The target is molybdopterin-guanine dinucleotide biosynthesis protein B (MobB) domain-containing protein from Methanomicrobiales.

Target sequence: MKVIQLAGRSNSGKTTFIKKLIPELNKVGPVGVIKHLGDHDYILEKGKDSTVFFEAGAHISIGIDSTKSVIALHNDSLEEMLTFLFRQGISFAVIEGFKKRSFKKIVLGELETENSLLINPDIPTVLNALDLFDDFYPQALTE

Starting nanobody, numbered sequentially: EVQLVESGGGLVQAGGSLRLSCVASGITVSGRPLAWYRQPPGNERDWVATIDGGKIAYADSVKGRFTVSRDNAKNTLYLQMNSLEPEDTATYYCWDPQNAIWGQGTLVTVSS

Predicted starting complex, target first:
């Protein structure tokens, strides 16, 4: 699974860039997205049974409709969420944030940071450089 | 201290060839991503190519005309530029993504 981390200051256009990148990546393989919310809490939809069950202490709550699922889980590990995406058969994990992680990244704007693989690229440039991004594999077991 | 020093730029006629060199110090060119960017006069820096291990990626505008290589013994990254066009006129920069370090650049001018 390729890991594509985006870095940039506020208003650098990271969210807009990711929205444009997703459909182009989907032509090559399935896409997963992870966003670091920082100190902000993710607001779950109130009044749904799945939210009620999660807030009551269920470790995982899954709401399933006719076409999709919504999952809430007590897990804040980037590595475990990347492992989840990998096991779902995701080809491209797009990460917005997690500035302490040293993945090869797309940098938007004038931010200077380590592992700046592509600086202010257009979408075709990212598609040409896909093989250069980091490969993620779940941590190997000792068995 | 990491330093990247480009050389080999100059004036060339359209259809001609040049080889650019980027000599690295404070790092080894093997086993890490290194890139070429170019800045046309009055424009922003554009990606040209990146090499990382056995993988190489090129911008569409240079595919089939430019080749990236390295000589580990000389700690040098190369850009072989063939079939040069006036649109290739730019200052060419070597880039180390890991340390976020640019070279000083070498000017390539392609005349018609």

All structures and binding changes here are computed, and none has been checked by experiment.

## Round 1: P33→R

The binder's P33, in CDR1, only grazes target K104 and L117. What does P33→R do?

Prediction: The replacement strongly destabilizes the complex, and no reliable binding pose emerges. Arginine may be too bulky, or repelled by target K104.

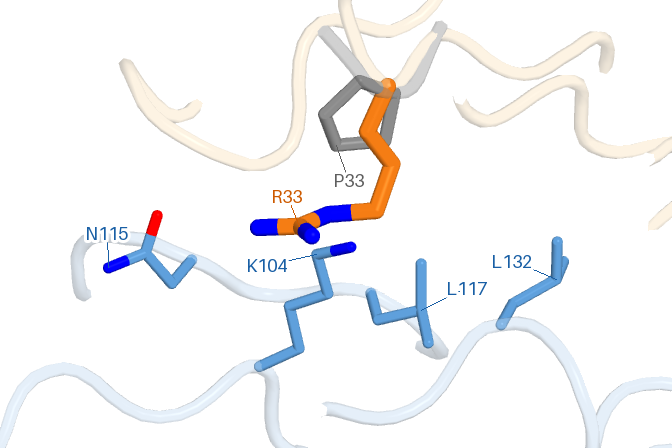
P33→R overlaid on the earlier pose near target K104, N115, L117 and L132, with the old side chain gray, the new orange and target residues blue. Here and below, any dashes link polar atoms that lie close in one sampled model; a bond that most other predictions lack is treated as absent in the text.

## Round 2: D52→S

In CDR2, binder D52 forms a salt bridge with target K104. Can D52→S, small and polar, stand in?

Prediction: Affinity is much lower, with no dependable pose. Serine is uncharged, so the lost salt bridge is the likely cause.

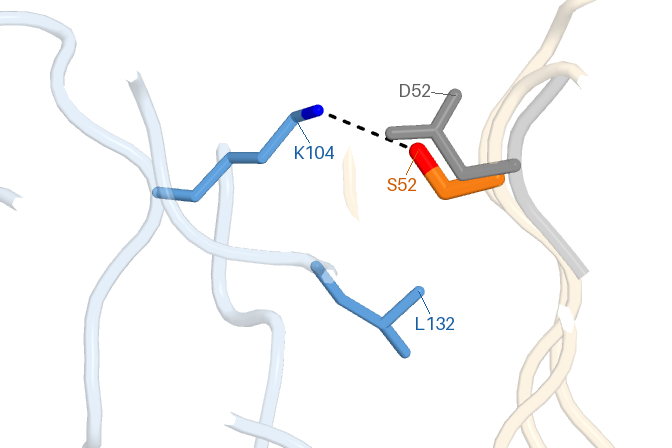
D52→S beside target K104 and L132.

## Round 3: R32→E/P33→N/Q98→K

Binder R32 in CDR1 has no steady target contact, P33 grazes target K104 and L117, and Q98 in CDR3 brushes target E114 and N115. How does R32→E/P33→N/Q98→K fare?

Prediction: The complex is greatly destabilized and its pose uncertain. Losing P33 is a suspect, given round 1, but the effects cannot be separated.

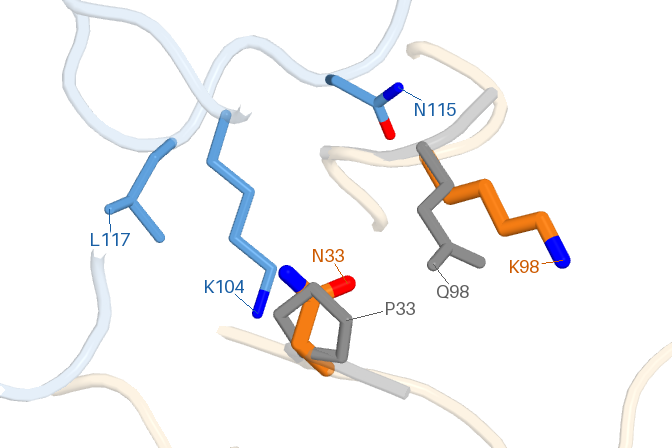
P33→N and Q98→K near target K104, N115 and L117.

## Round 4: D52→L

D52→L exchanges the aspartate paired with target K104 for a similarly shaped hydrocarbon. Is shape enough?

Prediction: Affinity falls steeply, and the model cannot place the binder reliably. Leucine offers the lysine no opposite charge, which probably explains the loss.

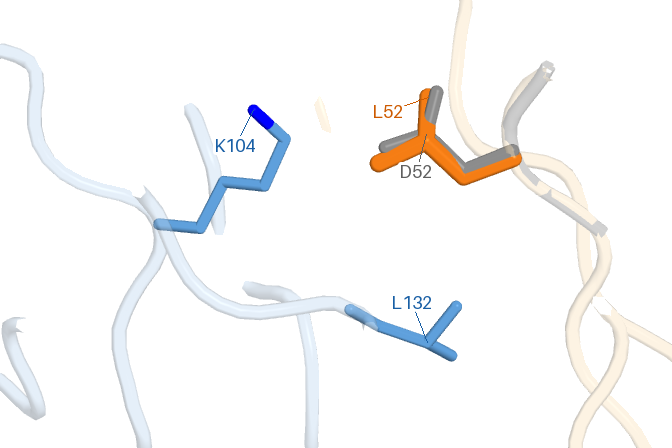
D52→L beside target K104 and L132.

## Round 5: P33→E

What if P33→E puts an acid where the proline lightly touches target K104 and L117?

Prediction: This strongly destabilizes the complex, leaving no trustworthy pose. Since both charges fare badly, proline's compact shape or backbone restraint may be what matters.

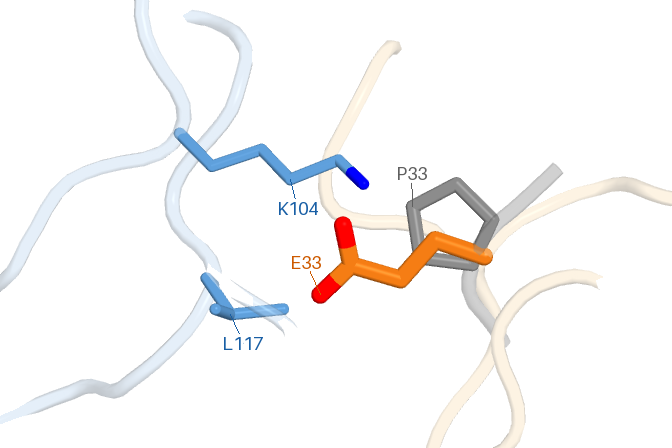
P33→E overlaid on the earlier pose near target K104 and L117.

## Round 6: P33→L/Y58→N/P97→K

Binder P33 skims target K104 and L117, and the backbone of Y58 in CDR2 hydrogen-bonds to target N128. P97 in CDR3 makes backbone-to-backbone hydrogen bonds with target N115 and S116 and rests against S116 and L117. What follows from P33→L/Y58→N/P97→K?

Prediction: Affinity is far lower, and no clear pose forms. Removing P33 could be sufficient, though either companion may contribute.

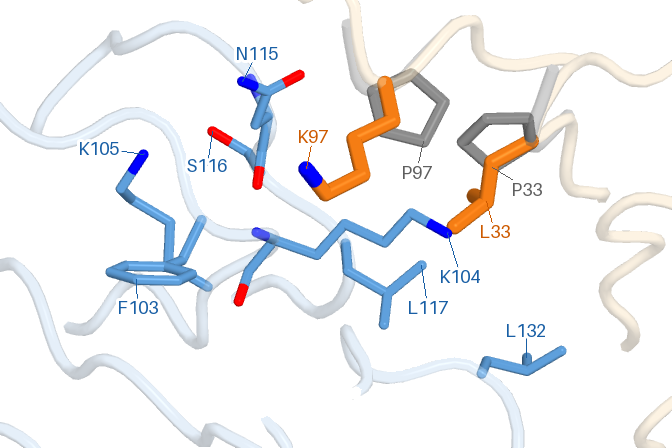
P97→K and P33→L overlaid on the earlier pose near target F103, K104, K105, N115, S116, L117 and L132.

## Round 7: V29→I/Y58→W/Q98→K

Binder V29 in CDR1 has no steady contact, Y58 bonds through its backbone to target N128, and Q98 brushes target E114 and N115. What does V29→I/Y58→W/Q98→K bring?

Prediction: The set stabilizes the complex and becomes the running best. The new residues keep their predecessors' contacts, while packing against target I119 shifts from binder W102 to Y37, both framework residues. Binder K98 might favor the acidic target E114, but the contacts neither explain the gain nor single out a replacement.

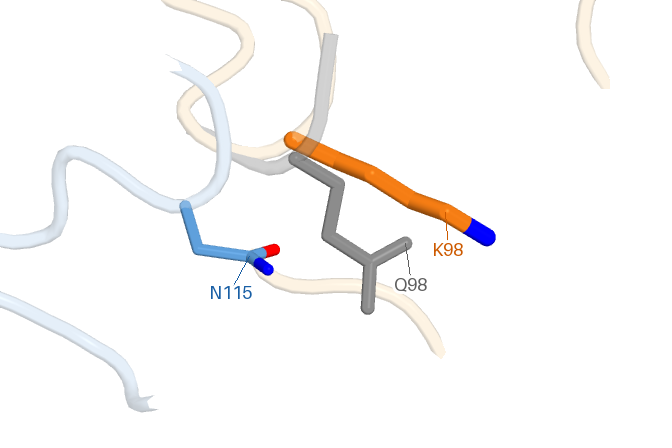
Q98→K beside target N115.

## Round 8: K55→R/W58→Y/A100→L

Binder K55 in CDR2 hydrogen-bonds to the backbone of target D131 and lies against D131 and L132, close to the like-charged target K2. W58 bonds to target N128, and A100 in CDR3 grazes target T113. How does K55→R/W58→Y/A100→L compare?

Prediction: Affinity drops far below the running best, without a reliable pose. Tyrosine at 58 was compatible with the starting pose, so the larger arginine or leucine seems the likelier cause.

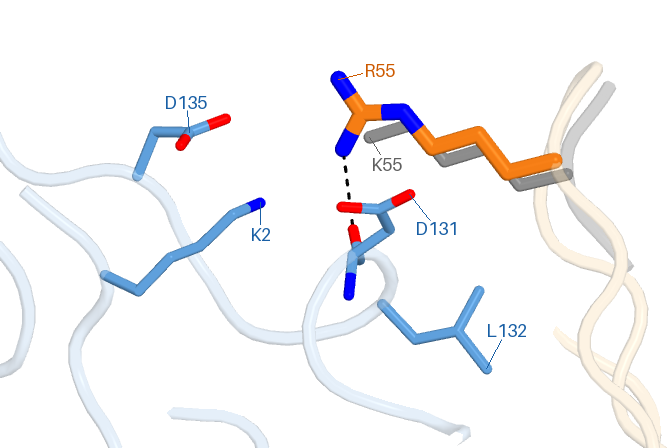
K55→R near target K2, D131, L132 and D135.

## Round 9: K98→F

Binder K98 makes only light contact with target E114 and N115. Does the aromatic ring of K98→F suit that spot?

Prediction: The complex is heavily destabilized, with no convincing pose. These polar neighbors plausibly prefer lysine or glutamine to a hydrophobic ring.

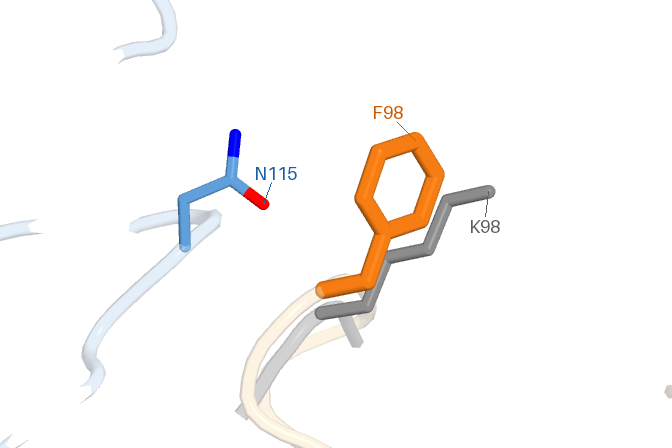
K98→F beside target N115.

## Round 10: W58→S/A59→F/P97→N

Binder W58 bonds to target N128, which its CDR2 neighbor A59 just touches, and P97 pairs with the backbone of target N115 and S116. What happens with W58→S/A59→F/P97→N?

Prediction: Much lower affinity results, and the pose is unresolved. The old hydrogen bonds use the backbone, so altered loop shape may be responsible, but no replacement is isolated.

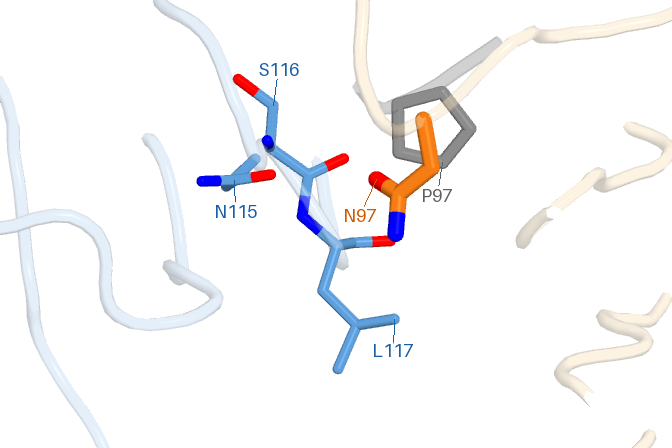
P97→N near target N115, S116 and L117.

## Round 11: T50→P/D52→R/A57→L

In CDR2, binder T50 and A57 sit against target L132, A57 also meets target A129, and D52 pairs with target K104. Is there room for T50→P/D52→R/A57→L?

Prediction: The trio severely destabilizes the complex, and no firm pose is found. Arginine probably repels target K104, while proline could distort the binder's strand and leucine crowd the target's helix.

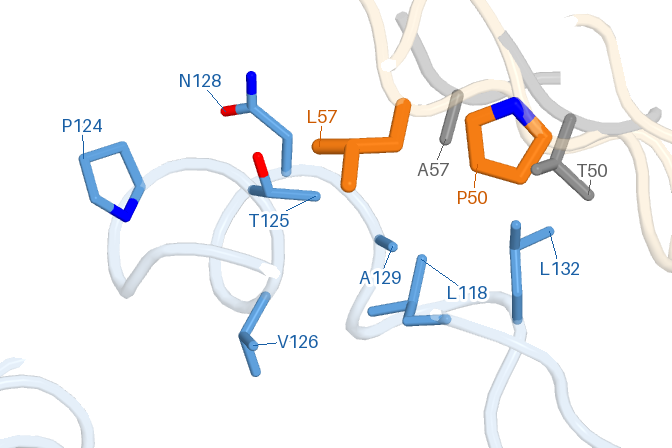
A57→L and T50→P overlaid on the earlier pose near target L118, P124, T125, V126, N128, A129 and L132.

## Round 12: A59→K

Binder A59 makes only glancing contact with target N128. What does the long, charged side chain of A59→K change?

Prediction: Affinity is essentially unchanged, and the running best stays. Lysine touches target N128 just as lightly, suggesting that it extends into solvent.

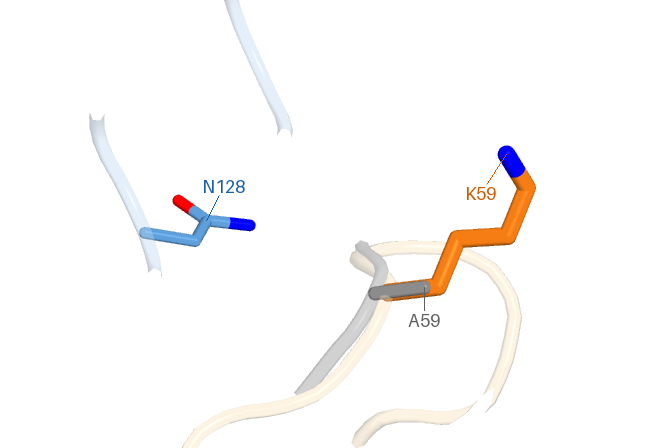
A59→K beside target N128.

## Round 13: P97→I

In the running best, binder P97 pairs with the backbone of target N115 and S116. How does the branched side chain of P97→I do?

Prediction: Affinity is higher, and the replacement is carried forward. Isoleucine keeps the backbone bonds and adds packing against target N115, S116 and L117. It likely fills this surface better than proline.

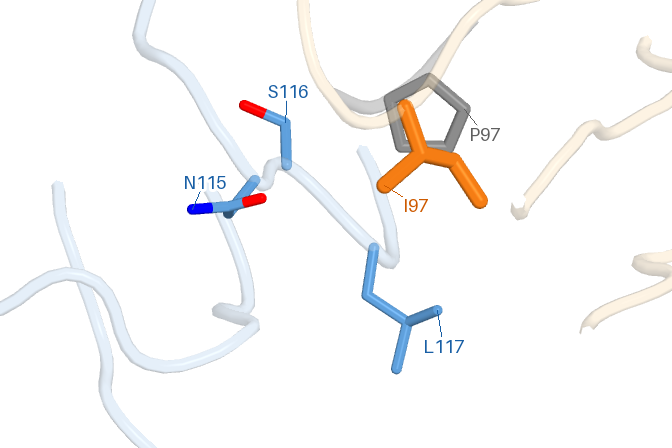
P97→I near target N115, S116 and L117.

## Round 14: D52→G

D52→G removes the binder side chain that pairs with target K104. Can the running best manage without it?

Prediction: The complex is sharply destabilized and has no credible pose. As with serine and leucine, the missing negative charge is the simplest explanation.

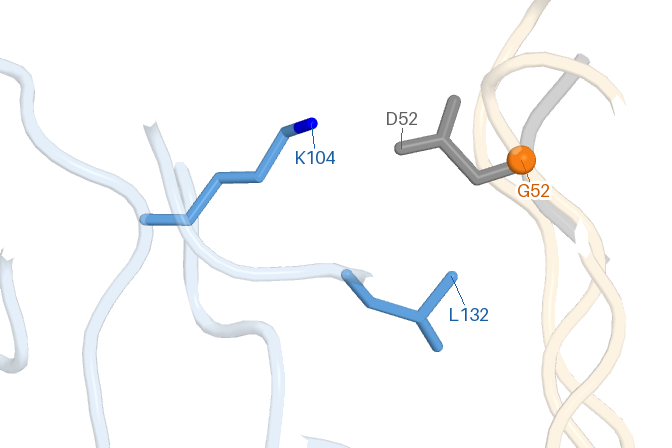
D52→G beside target K104 and L132.

## Round 15: D52→E/A57→G/I97→V

Binder D52 pairs with target K104, A57 rests on target A129 and L132, and I97 lies along target N115, S116 and L117. What do the modest size changes of D52→E/A57→G/I97→V add up to?

Prediction: Affinity is lower, so the running best stands. Glutamate keeps the salt bridge, but glycine only brushes target N128 and L132. Valine retains the backbone bonds without packing against target S116, and binder K55 loses its packing on target L132. A looser fit probably costs affinity, though the blame cannot be divided.

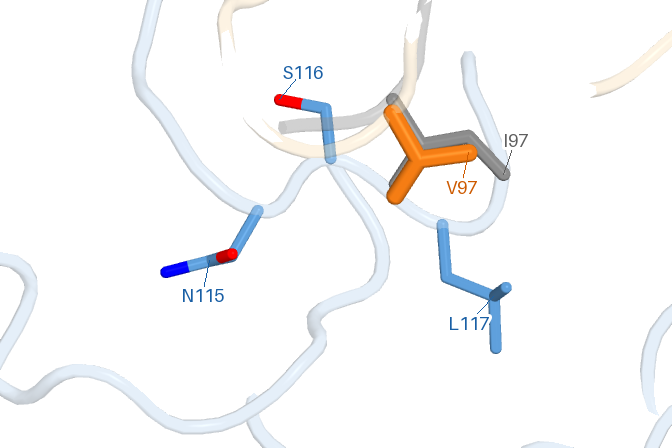
I97→V near target N115, S116 and L117.

## Round 16: I97→Y

Binder I97 packs against target N115, S116 and L117 while bonding to the backbone of N115 and S116. What about the larger ring of I97→Y?

Prediction: Tyrosine greatly destabilizes the complex, leaving the pose in doubt. It may be too large to fit while the backbones stay paired.

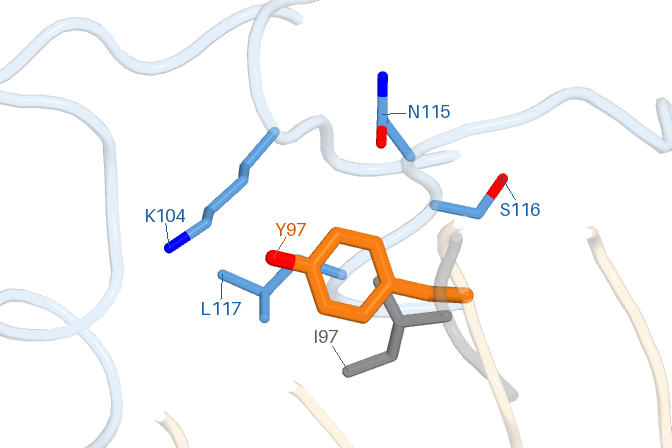
I97→Y near target K104, N115, S116 and L117.

## Round 17: W95→F

Binder W95 in CDR3 hydrogen-bonds to the backbone of target S116 and presses against S116 and I119. How does W95→F, which lacks the ring's hydrogen-bond donor, perform?

Prediction: It stabilizes the complex and becomes the running best. Phenylalanine gives up the hydrogen bond but still packs against target S116 and I119. The smaller ring may sit more comfortably, although the contacts alone do not explain the gain.

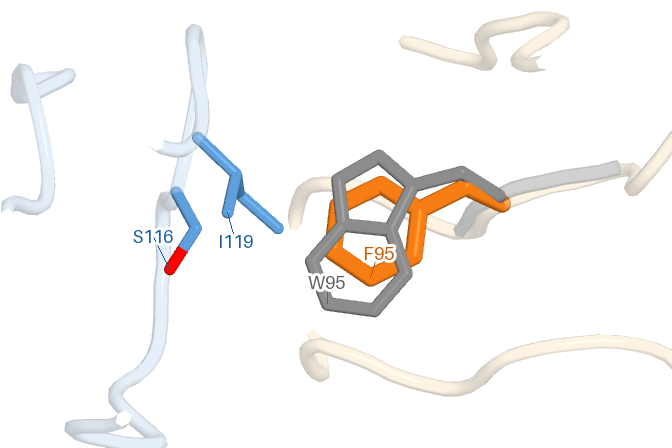
W95→F beside target S116 and I119.

## What the predictions favor

The overall best carries V29→I/Y58→W/W95→F/P97→I/Q98→K. Its modelled interface is confident, and its predicted affinity is much higher than the starting design's.

Final sequence: EVQLVESGGGLVQAGGSLRLSCVASGITISGRPLAWYRQPPGNERDWVATIDGGKIAWADSVKGRFTVSRDNAKNTLYLQMNSLEPEDTATYYCFDIKNAIWGQGTLVTVSS

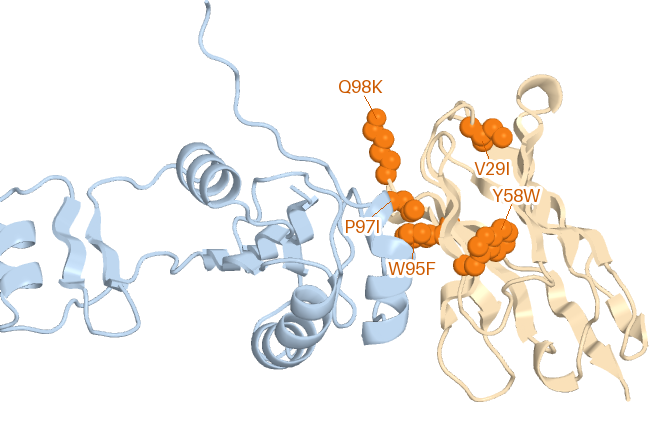
The whole final complex, with the target pale blue, the binder pale orange and side chains that differ from the start as orange spheres.

Along the target loop from N115 to I119, the predictions favor backbone pairing supported by well-sized hydrophobic side chains. Isoleucine suits binder position 97 and phenylalanine suits 95, while binder K98 bonds to the backbone of target N115. Binder Y37 and W102 cover target I119, with Y37 also bonding to its backbone.

Target K104 calls for an acid at binder position 52. Aspartate is the best-supported choice, although glutamate also forms the salt bridge.

On the target's helical face, binder W47 lies against T125, N128 and nearby L118, and binder T50, K55 and A57 surround L132. Binder D60 and the W58 backbone hydrogen-bond to target N128, and K55 to the backbone of target D131. Most of these were never changed alone, so their preferences are less certain. Binder position 59 accepts alanine or lysine.

The predictions argue against removing the charge at binder position 52, placing tyrosine at 97 or phenylalanine at 98, and replacing P33, which appears important despite its faint contact with the target.